# Editing a nanobody against SsgA

The target is the sporulation and cell division protein SsgA: MHRDHSPLRARSAPELVPSLLLDIDQLLDEFTRLPMRARFRFDPDMAAVVTVEFLADRGPSLFWHIGRELLYRGVSSMSGSADVRMWPTLPSERPTSWLLLESEEVEALFELPTGPLTQWLDATYRIVPAEREMDGLDWDGFLRELLDDAPGTPSE

The starting binder is a nanobody, numbered sequentially along its chain: QVQLQESGGGLVQAGGSLRLSCAASGRTLSNYIMAWFRQTPGKEREFVAAIISTSGRTLYADSVKGRLTISRGNAKNTVSLQMNVLKPDDTAVYYCAAKVWEGGDAYNYWGQGTQVTVSS

Co-folded model of the target and the binder:
């Protein structure tokens, strides 16, 4: 009985769901919008979160881990709390949502088109349904990190 | 920086119940997985249960399924472990752990542990 591997498993981290490159706007103030792009990536081994890279023309890229369900709910209703909030704008033929990021170092407001995002999120849920989000977590790896004297961190 | 503090451990007779709590302090957390691990002397720590903060979805080790229940606590950023029908084999130090995503980074935290002792 083969317990460890499928014959079709790739050696590198293949993208079962290709990344989404989405045109968005950052609202810098009530009169100023900065067009930019964001790249959404899904790792089935960390299915509860999506990695979002904000690709600004000026300055460094900004990366955030955002809850997958937070994004999904934010297409149609208020979602999130604390450092990530998302909610729909007014209804239109091309629906969008506001995404607000707030941390000690970042405060940024984005408007995202939600049609392509919803299609992409649906693809991620076909690969890892919500009820299986914990199946890919590497608890052995998590435990090993915490039990080793991690670089720069005492074991206490 | 986040600090985890367990509470609720103690001595209980076999068949009894305890409720453990884990509270995260230091800053507000929005996106995390919180988990319980346990360790008996001379053995490696073992996974007990986990919960995703945003959805409330849970996972259990087979050895505790049906007897232990992880849930969100009443206070913000608090998780509880309800332990029923306790057996002497459940005697261990119980550790709370969290994997926290904030911005572009991921962080792992441990609590200091709370002793649970189940007498026969």
């Amino acid at each position: 009985m083969h317990r460890d591997h499928s014959p079709l498993r790739a050696r590198s981290a293949p993208e079962l769901v290709p990344s989404l490159l989405l045109d968005i706007d950052q609202l810098l103030d009530e009169f100023t919008r900065l067009p930019m792009r964001a790249r959404f990536r899904f790792d089935p081994d960390m299915a509860a979160v999506v990695t979002v890279e904000f690709l600004a023309d000026r300055g460094p890229s900004l990366f955030w881990h955002i809850g997958r369900e937070l994004l999904y709910r934010g297409v149609s209703s208020m979602s999130g709390s604390a450092d990530v909030r998302m909610w729909p704008t007014l209804p239109s033929e091309r629906p969008t949502s506001w995404l607000l990021l707030e941390s000690e170092e970042v405060e940024a407001l984005f408007e995202l088109p939600t049609g392509p995002l919803t299609q992409w999120l649906d693809a991620t849920y076909r690969i890892v349904p919500a009820e299986r989000e914990m199946d890919g977590l590497d608890w052995d790896g998590f435990l090993r990190e915490l039990l080793d004297d991690a670089p720069g961190t005492p074991s206490e | 920086q986040v600090q985890l503090q367990e509470s609720g451990g103690g001595l209980v007779q076999a068949g009894g119940s305890l409720r453990l709590s884990c509270a995260a302090s230091g800053r507000t957390l929005s996106n995390y997985i919180m988990a319980w691990f346990r360790q008996t002397p001379g053995k490696e720590r073992e996974f007990v249960a986990a919960i995703i903060s945003t959805s409330g979805r849970t996972l259990y080790a087979d050895s505790v399924k049906g007897r232990l229940t992880i849930s969100r606590g009443n206070a913000k950023n608090t998780v509880s472990l309800q332990m029923n029908v306790l057996k002497p084999d459940d005697t261990a130090v119980y550790y709370c752990a969290a994997k926290v995503w904030e911005g572009g980074d991921a962080y792992n935290y441990w609590g200091q542990g709370t002793q649970v002792t189940v007498s026969s």

All structures and effects on binding described here are computed estimates, and none has been tested by experiment.

Mutant 1. The binder receives N31->T in CDR1 and I52->D in CDR2. N31 only grazes the target's V49, H65, I66 and G67, while I52 rests against target A48 and M134. The pair is predicted to be strongly beneficial and becomes the running best. Binder T31 now hydrogen-bonds to the backbone of target G67, binder L29 and S30 gain contacts with target D83, and the backbone of binder T54 bonds to target R73. D52 lies near the like charge of target E133, so better seating of the loops may outweigh some repulsion, though neither edit can be credited alone.

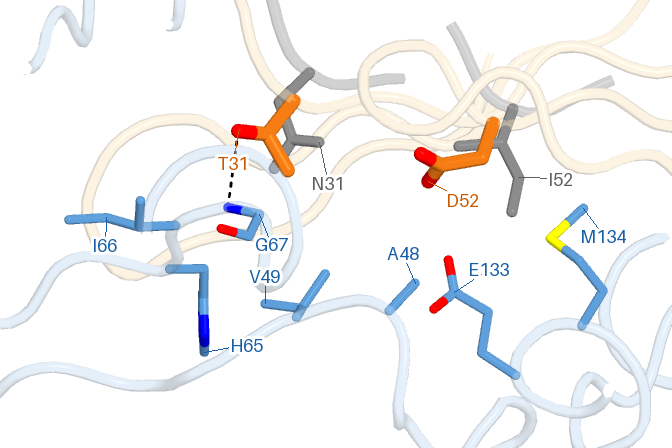
N31->T and I52->D, with old side chains in gray, new ones in orange, and target residues including A48, G67, E133 and M134 in blue. Dashes in these pictures mark polar contacts in a single prediction; the text follows the consensus of the predictions, so the two can differ.

Mutant 2. The edits are L29->G, A50->Q and G104->V, one in each CDR. Binder L29 lies against target D83, A50 against target W139, and G104 makes backbone hydrogen bonds with target F63 and H65. This combination is predicted to be strongly deleterious. The model finds no reliable placement for the binder, so new contacts cannot be read. Valine may resist a backbone shape that glycine adopts easily, but either other edit could be responsible.

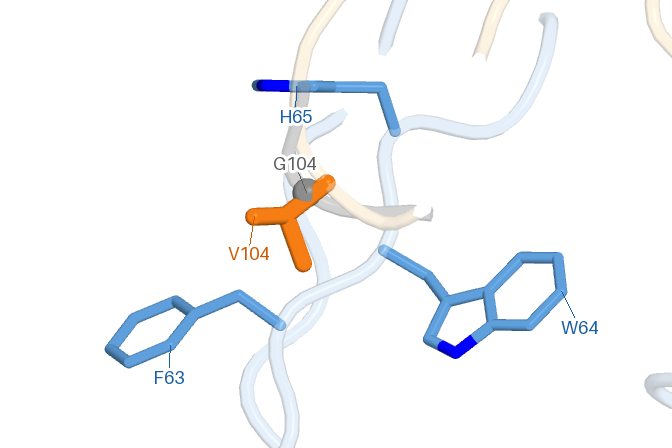
G104->V, overlaid on the earlier design's pose, beside target F63, W64 and H65.

Mutant 3. Here A50->S, S55->Y and A106->R come together. Binder A50 touches target W139, S55 contacts target E69 and hydrogen-bonds to E133, and A106 pairs its backbone with that of target S155. The predicted effect is strongly deleterious, and the edits are dropped. How this mutant would sit is uncertain. A tyrosine ring may not fit where the small serine makes its hydrogen bond, although that edit is not tested separately.

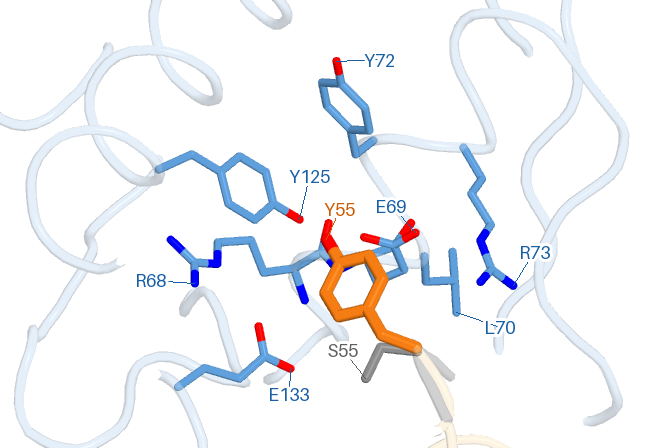
S55->Y, superimposed on the earlier design's pose, near target E69, R73 and E133.

Mutant 4. The single edit N108->D turns a CDR3 amide into an acid. Binder N108 lies against target F142 and L146, and hydrogen-bonds to target E145 and the backbone of G152. The edit is predicted to be deleterious, so mutant 1 remains the running best. D108 keeps the L146 contact but loses the others and brings a negative charge close to E145. Unlike asparagine, a charged aspartate side chain cannot donate a hydrogen bond to glutamate, which probably contributes to the cost in this background.

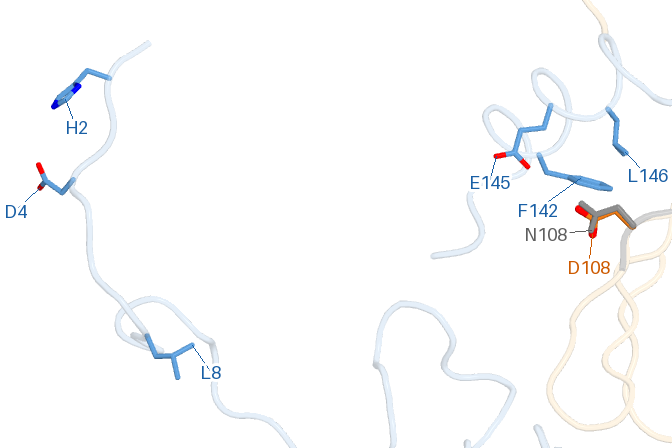
N108->D with target F142, E145 and L146.

Mutant 5. G103->N adds a side chain to a CDR3 glycine whose backbone hydrogen-bonds to the backbone of target H65. It is predicted to be strongly deleterious. That bond disappears, and binder N103 only brushes the target's F63, W64, S103 and E105. Distant contacts go too, including binder L29 with target D83. The likely lesson is that close backbone pairing here depends on glycine's small size or flexibility.

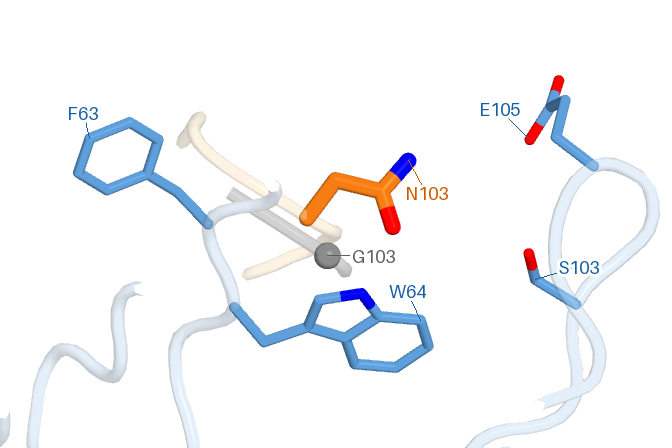
G103->N among target F63, W64, S103 and E105.

Mutant 6. K99->P replaces a CDR3 lysine that leans on target F142. A strongly deleterious effect is predicted, and no dependable model of the complex emerges. Proline lacks lysine's long hydrocarbon stem and also constrains the backbone, so it may both remove the contact with the aromatic ring and distort the loop.

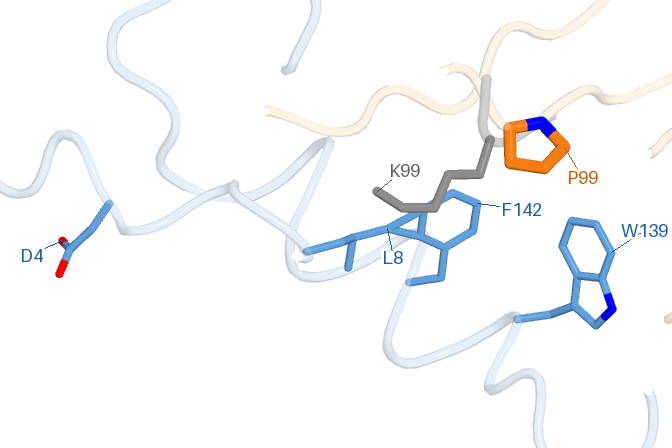
K99->P near target W139 and F142.

Mutant 7. CDR3 takes K99->R, E102->D and Y107->K. Binder K99 contacts target F142, E102 scarcely reaches target D83, and Y107 lies on target P154. Together the edits are predicted to be strongly deleterious. R99 keeps F142 and adds a salt bridge to target E145, but D102 sits near the like charge of D83, and K107 has no stable partner. Repulsion and lost packing may outweigh the salt bridge, though the share of each edit is unknown.

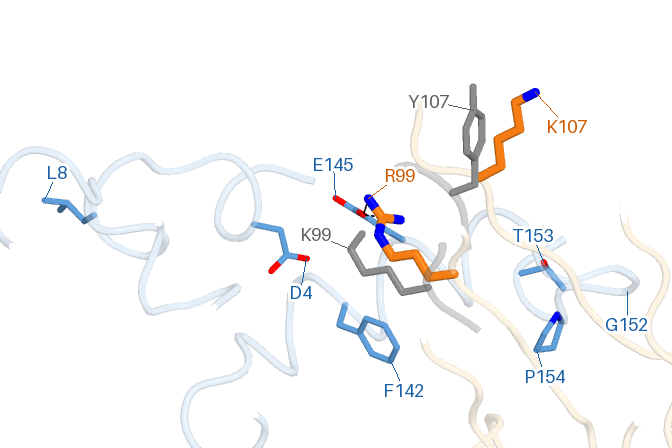
K99->R and Y107->K with target F142, E145 and P154.

Mutant 8. This mutant combines R57->S, Y107->K and N108->D. Binder R57, in CDR2, touches target E131 and bonds to its backbone. Y107 contacts target P154, and N108 engages target F142, E145, L146 and G152. The set is predicted to be beneficial, and all three edits enter the running best. S57 bonds to the backbone of target A130 and lies against E133, D108 touches F142, and K107 makes no lasting contact. Since N108->D alone is predicted to be deleterious, the gain presumably comes from its companions or from the combination, perhaps through a closer fit of CDR2.

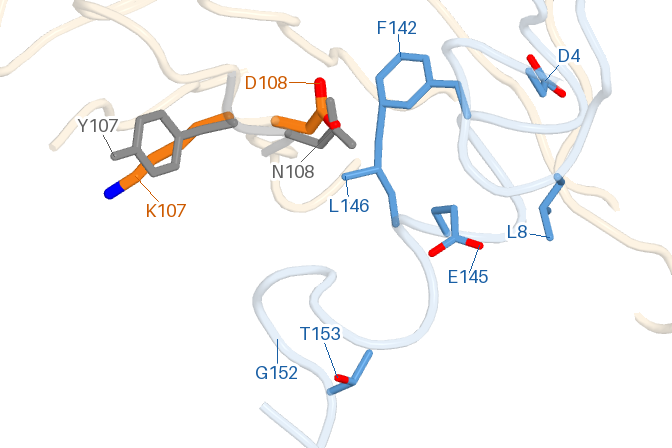
N108->D and Y107->K alongside target F142, E145, L146 and G152.

Mutant 9. The edits are T28->D, E102->D and D108->T. In the running best, T28 rests on target A82, E102 grazes target D83, and D108 touches target F142. The result is predicted to be strongly deleterious. Although T108 gains a hydrogen bond to target E145, D28 only skims A82 and D83, and D102 finds no steady partner. Adding negative charge near the acidic D83 while loosening the A82 contact is one plausible cause.

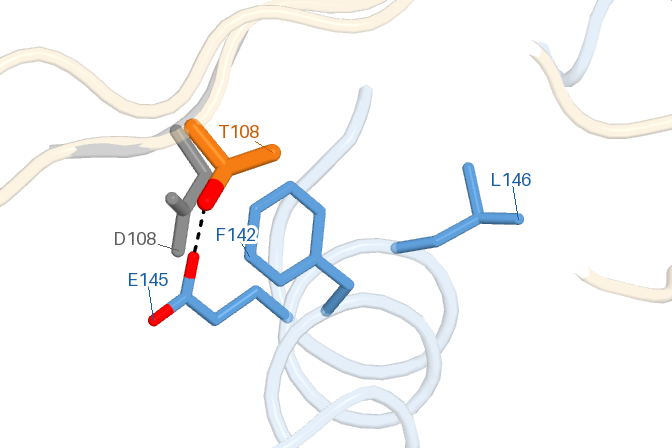
D108->T beside target F142, E145 and L146.

Mutant 10. L29->Q is paired with D108->N, altering binder residues that touch target D83 and F142, respectively. The pair is predicted to be neutral, and mutant 8 stays the running best. Q29 still lies against D83, while N108 contacts target L146 and hydrogen-bonds to target D149 and the backbone of E145. These bonds may simply compensate for the lost F142 contact, or the two edits may offset each other.

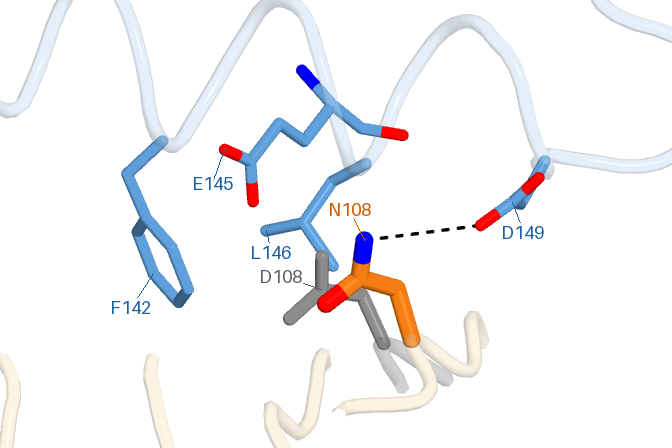
D108->N with target F142, E145, L146 and D149.

Mutant 11. L29->R puts a positive charge on the CDR1 position that lies against target D83. This edit is predicted to be beneficial and is carried forward into the running best. R29 preserves the D83 contact and forms a salt bridge with target E104, against which binder R27 now also settles. Arginine probably suits this acidic patch because its stem can pack as leucine does while its charged tip reaches farther. The gain comes despite lost binder contacts with target W139 and F142.

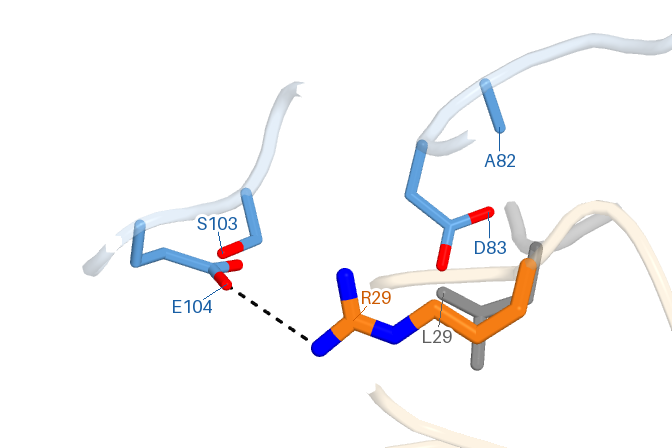
L29->R near target A82, D83, S103 and E104.

Mutant 12. The binder takes I33->S in CDR1 and D105->E in CDR3. I33 nestles against target M134 and F142, whereas D105 has only slight contact with target H65. The two edits are predicted to be strongly deleterious, leaving the binder without a trustworthy docked position. Trading isoleucine for a small polar residue probably strips away hydrophobic packing, but a contribution from D105->E cannot be excluded.

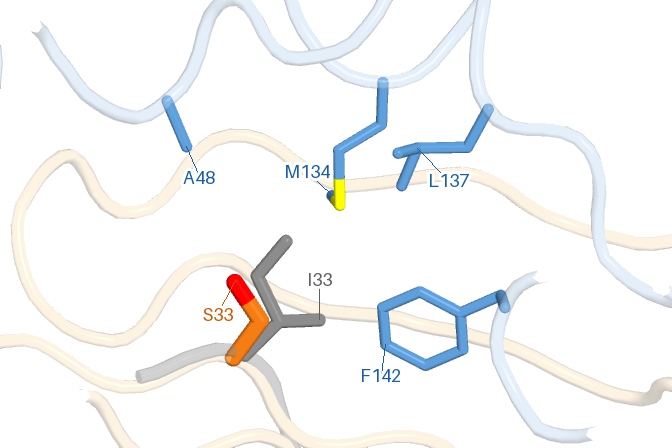
I33->S, placed on the earlier design's pose, with target A48, M134, L137 and F142.

Mutant 13. T28->F and D52->Y introduce two aromatic rings. Binder T28 now hardly meets target A82, and D52 lies against target E133 despite their shared charge. The predicted effect is deleterious. F28 remains marginal, while Y52 contacts target A48, E133 and M134 and bonds to the A48 backbone. However, binder S55 and S57 lose their packing against target E69 and E133, respectively. The tyrosine may win its contacts by displacing its neighbors, though it is not tested alone.

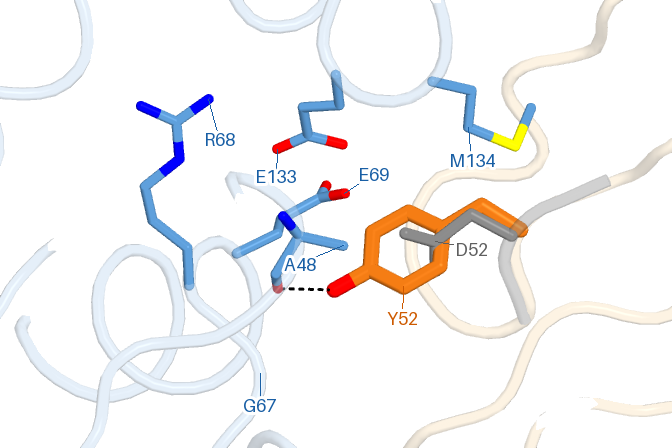
D52->Y among target A48, E69, E133 and M134.

Mutant 14. D52->K reverses the charge of the binder residue lying against target E133. The reversal is predicted to be strongly deleterious. K52 does form salt bridges with target E69 and E133, but binder T31 loses its bond to target G67, R29 its packing with target D83, and A50 its contact with target M134. Accommodating the longer side chain seems to shift the binder, so a good local charge match can come at the expense of the wider fit.

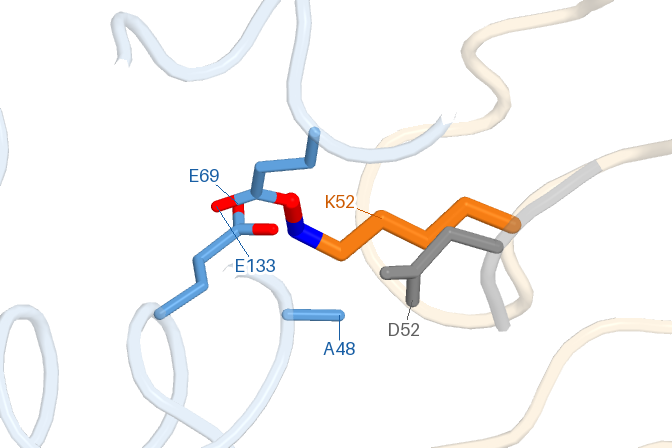
D52->K with target A48, E69 and E133.

Mutant 15. T54->W enlarges a CDR2 residue that sits against target E69 and L70. It is predicted to be deleterious and is not kept. W54 retains both contacts and extends to target R73 and G80, while binder F37 regains target F142. These contacts do not explain the result.

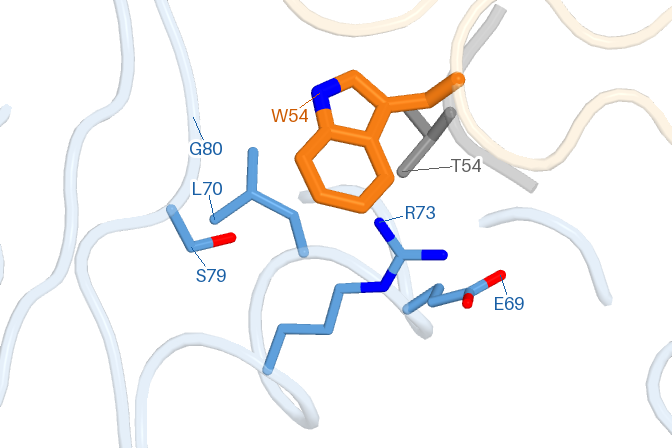
T54->W beside target E69, L70, R73 and G80.

Mutant 16. The edits are R29->L, D105->S and D108->T. Binder R29 engages target D83 and E104, D105 grazes target H65, and D108 now lies on target L146, close to E145. This mutant is predicted to be deleterious. T108 touches target F142 and hydrogen-bonds to E145, and S105 stays peripheral. L29 cannot make the salt bridge, and binder R27 also loses its packing with E104. Weakening that patch is the likeliest cause, in agreement with mutant 11.

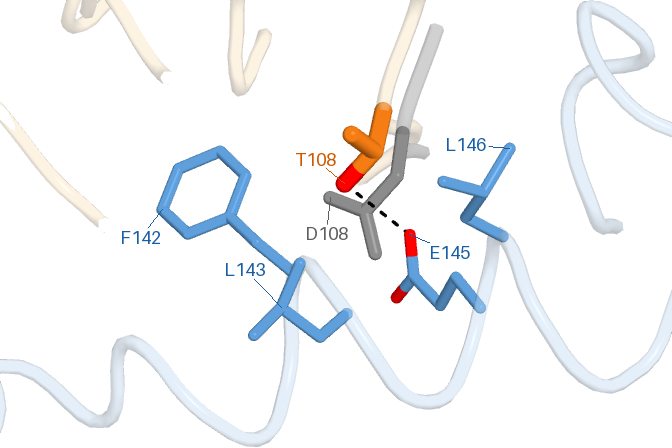
D108->T near target F142, L143, E145 and L146.

Mutant 17. A50->Y, S55->K and D105->Y each install a larger side chain. Binder A50 fits against target M134 and W139, S55 contacts target E69 and bonds to E133, and D105 lightly touches target H65. The combination is predicted to be strongly deleterious, and the running best is unchanged. No convincing bound arrangement is found. Crowding in CDR2 is a reasonable guess, but the three edits cannot be separated.

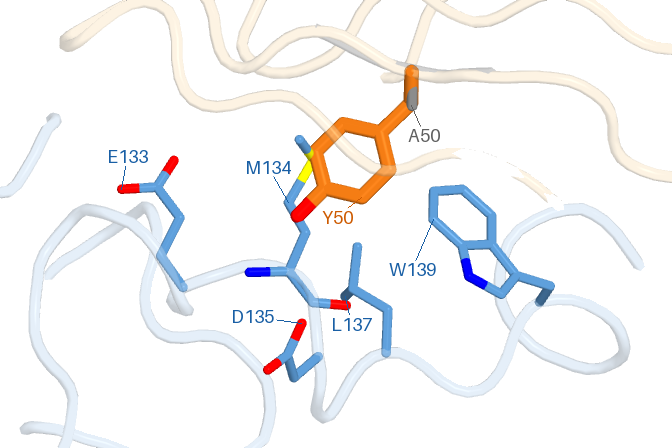
A50->Y, overlaid on the earlier design's pose, with target M134, L137 and W139.

The overall best is mutant 11, which carries L29->R, N31->T, I52->D, R57->S, Y107->K and N108->D. It is predicted to be a large improvement on the starting binder, and its interface is modeled with confidence.

Its sequence is: QVQLQESGGGLVQAGGSLRLSCAASGRTRSTYIMAWFRQTPGKEREFVAAIDSTSGSTLYADSVKGRLTISRGNAKNTVSLQMNVLKPDDTAVYYCAAKVWEGGDAKDYWGQGTQVTVSS

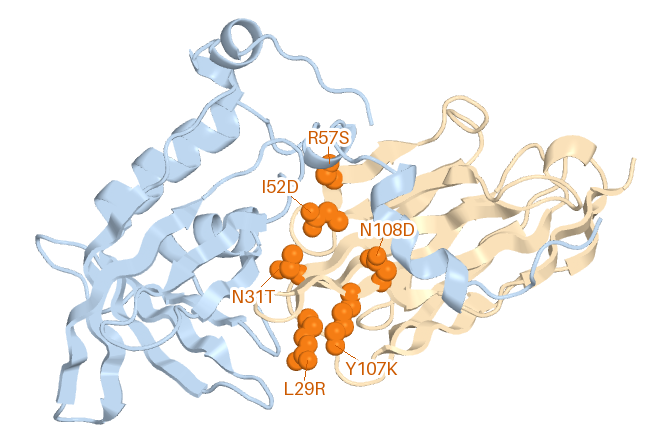
The whole final complex, with the target in pale blue, the binder in pale orange, and side chains that differ from the start as orange spheres.

Against SsgA, the predictions favor a binder that covers the hydrophobic surface formed by target M134, W139, F142, L143 and L146. Binder I33, F37, F47, A50, L59 and W110 supply nonpolar side chains for this, joined by the long K99. In CDR3, W101 lies against target M46, V49 and H65, while glycines at 103 and 104 pair their backbones with target H65 and F63.

Around the acidic patches, the favored chemistry depends on position. Arginine suits binder position 29, where it joins R27 at target E104, and the small polar S30 and T31 bond to target D83 and G67. Near target E69 and E133, the best design instead uses compact polar residues at 52, 54, 55 and 57. Binder position 108 accepts aspartate or asparagine depending on the accompanying edits.

The predictions disfavor lysine at binder position 52, tryptophan at 54, proline at 99 and giving up glycine at 103. Replacing I33, A50, S55 or G104 also looks risky, although that evidence comes only from combined edits. Above all, they favor preserving the fit of neighboring loops over adding a salt bridge or a larger contact at any one position.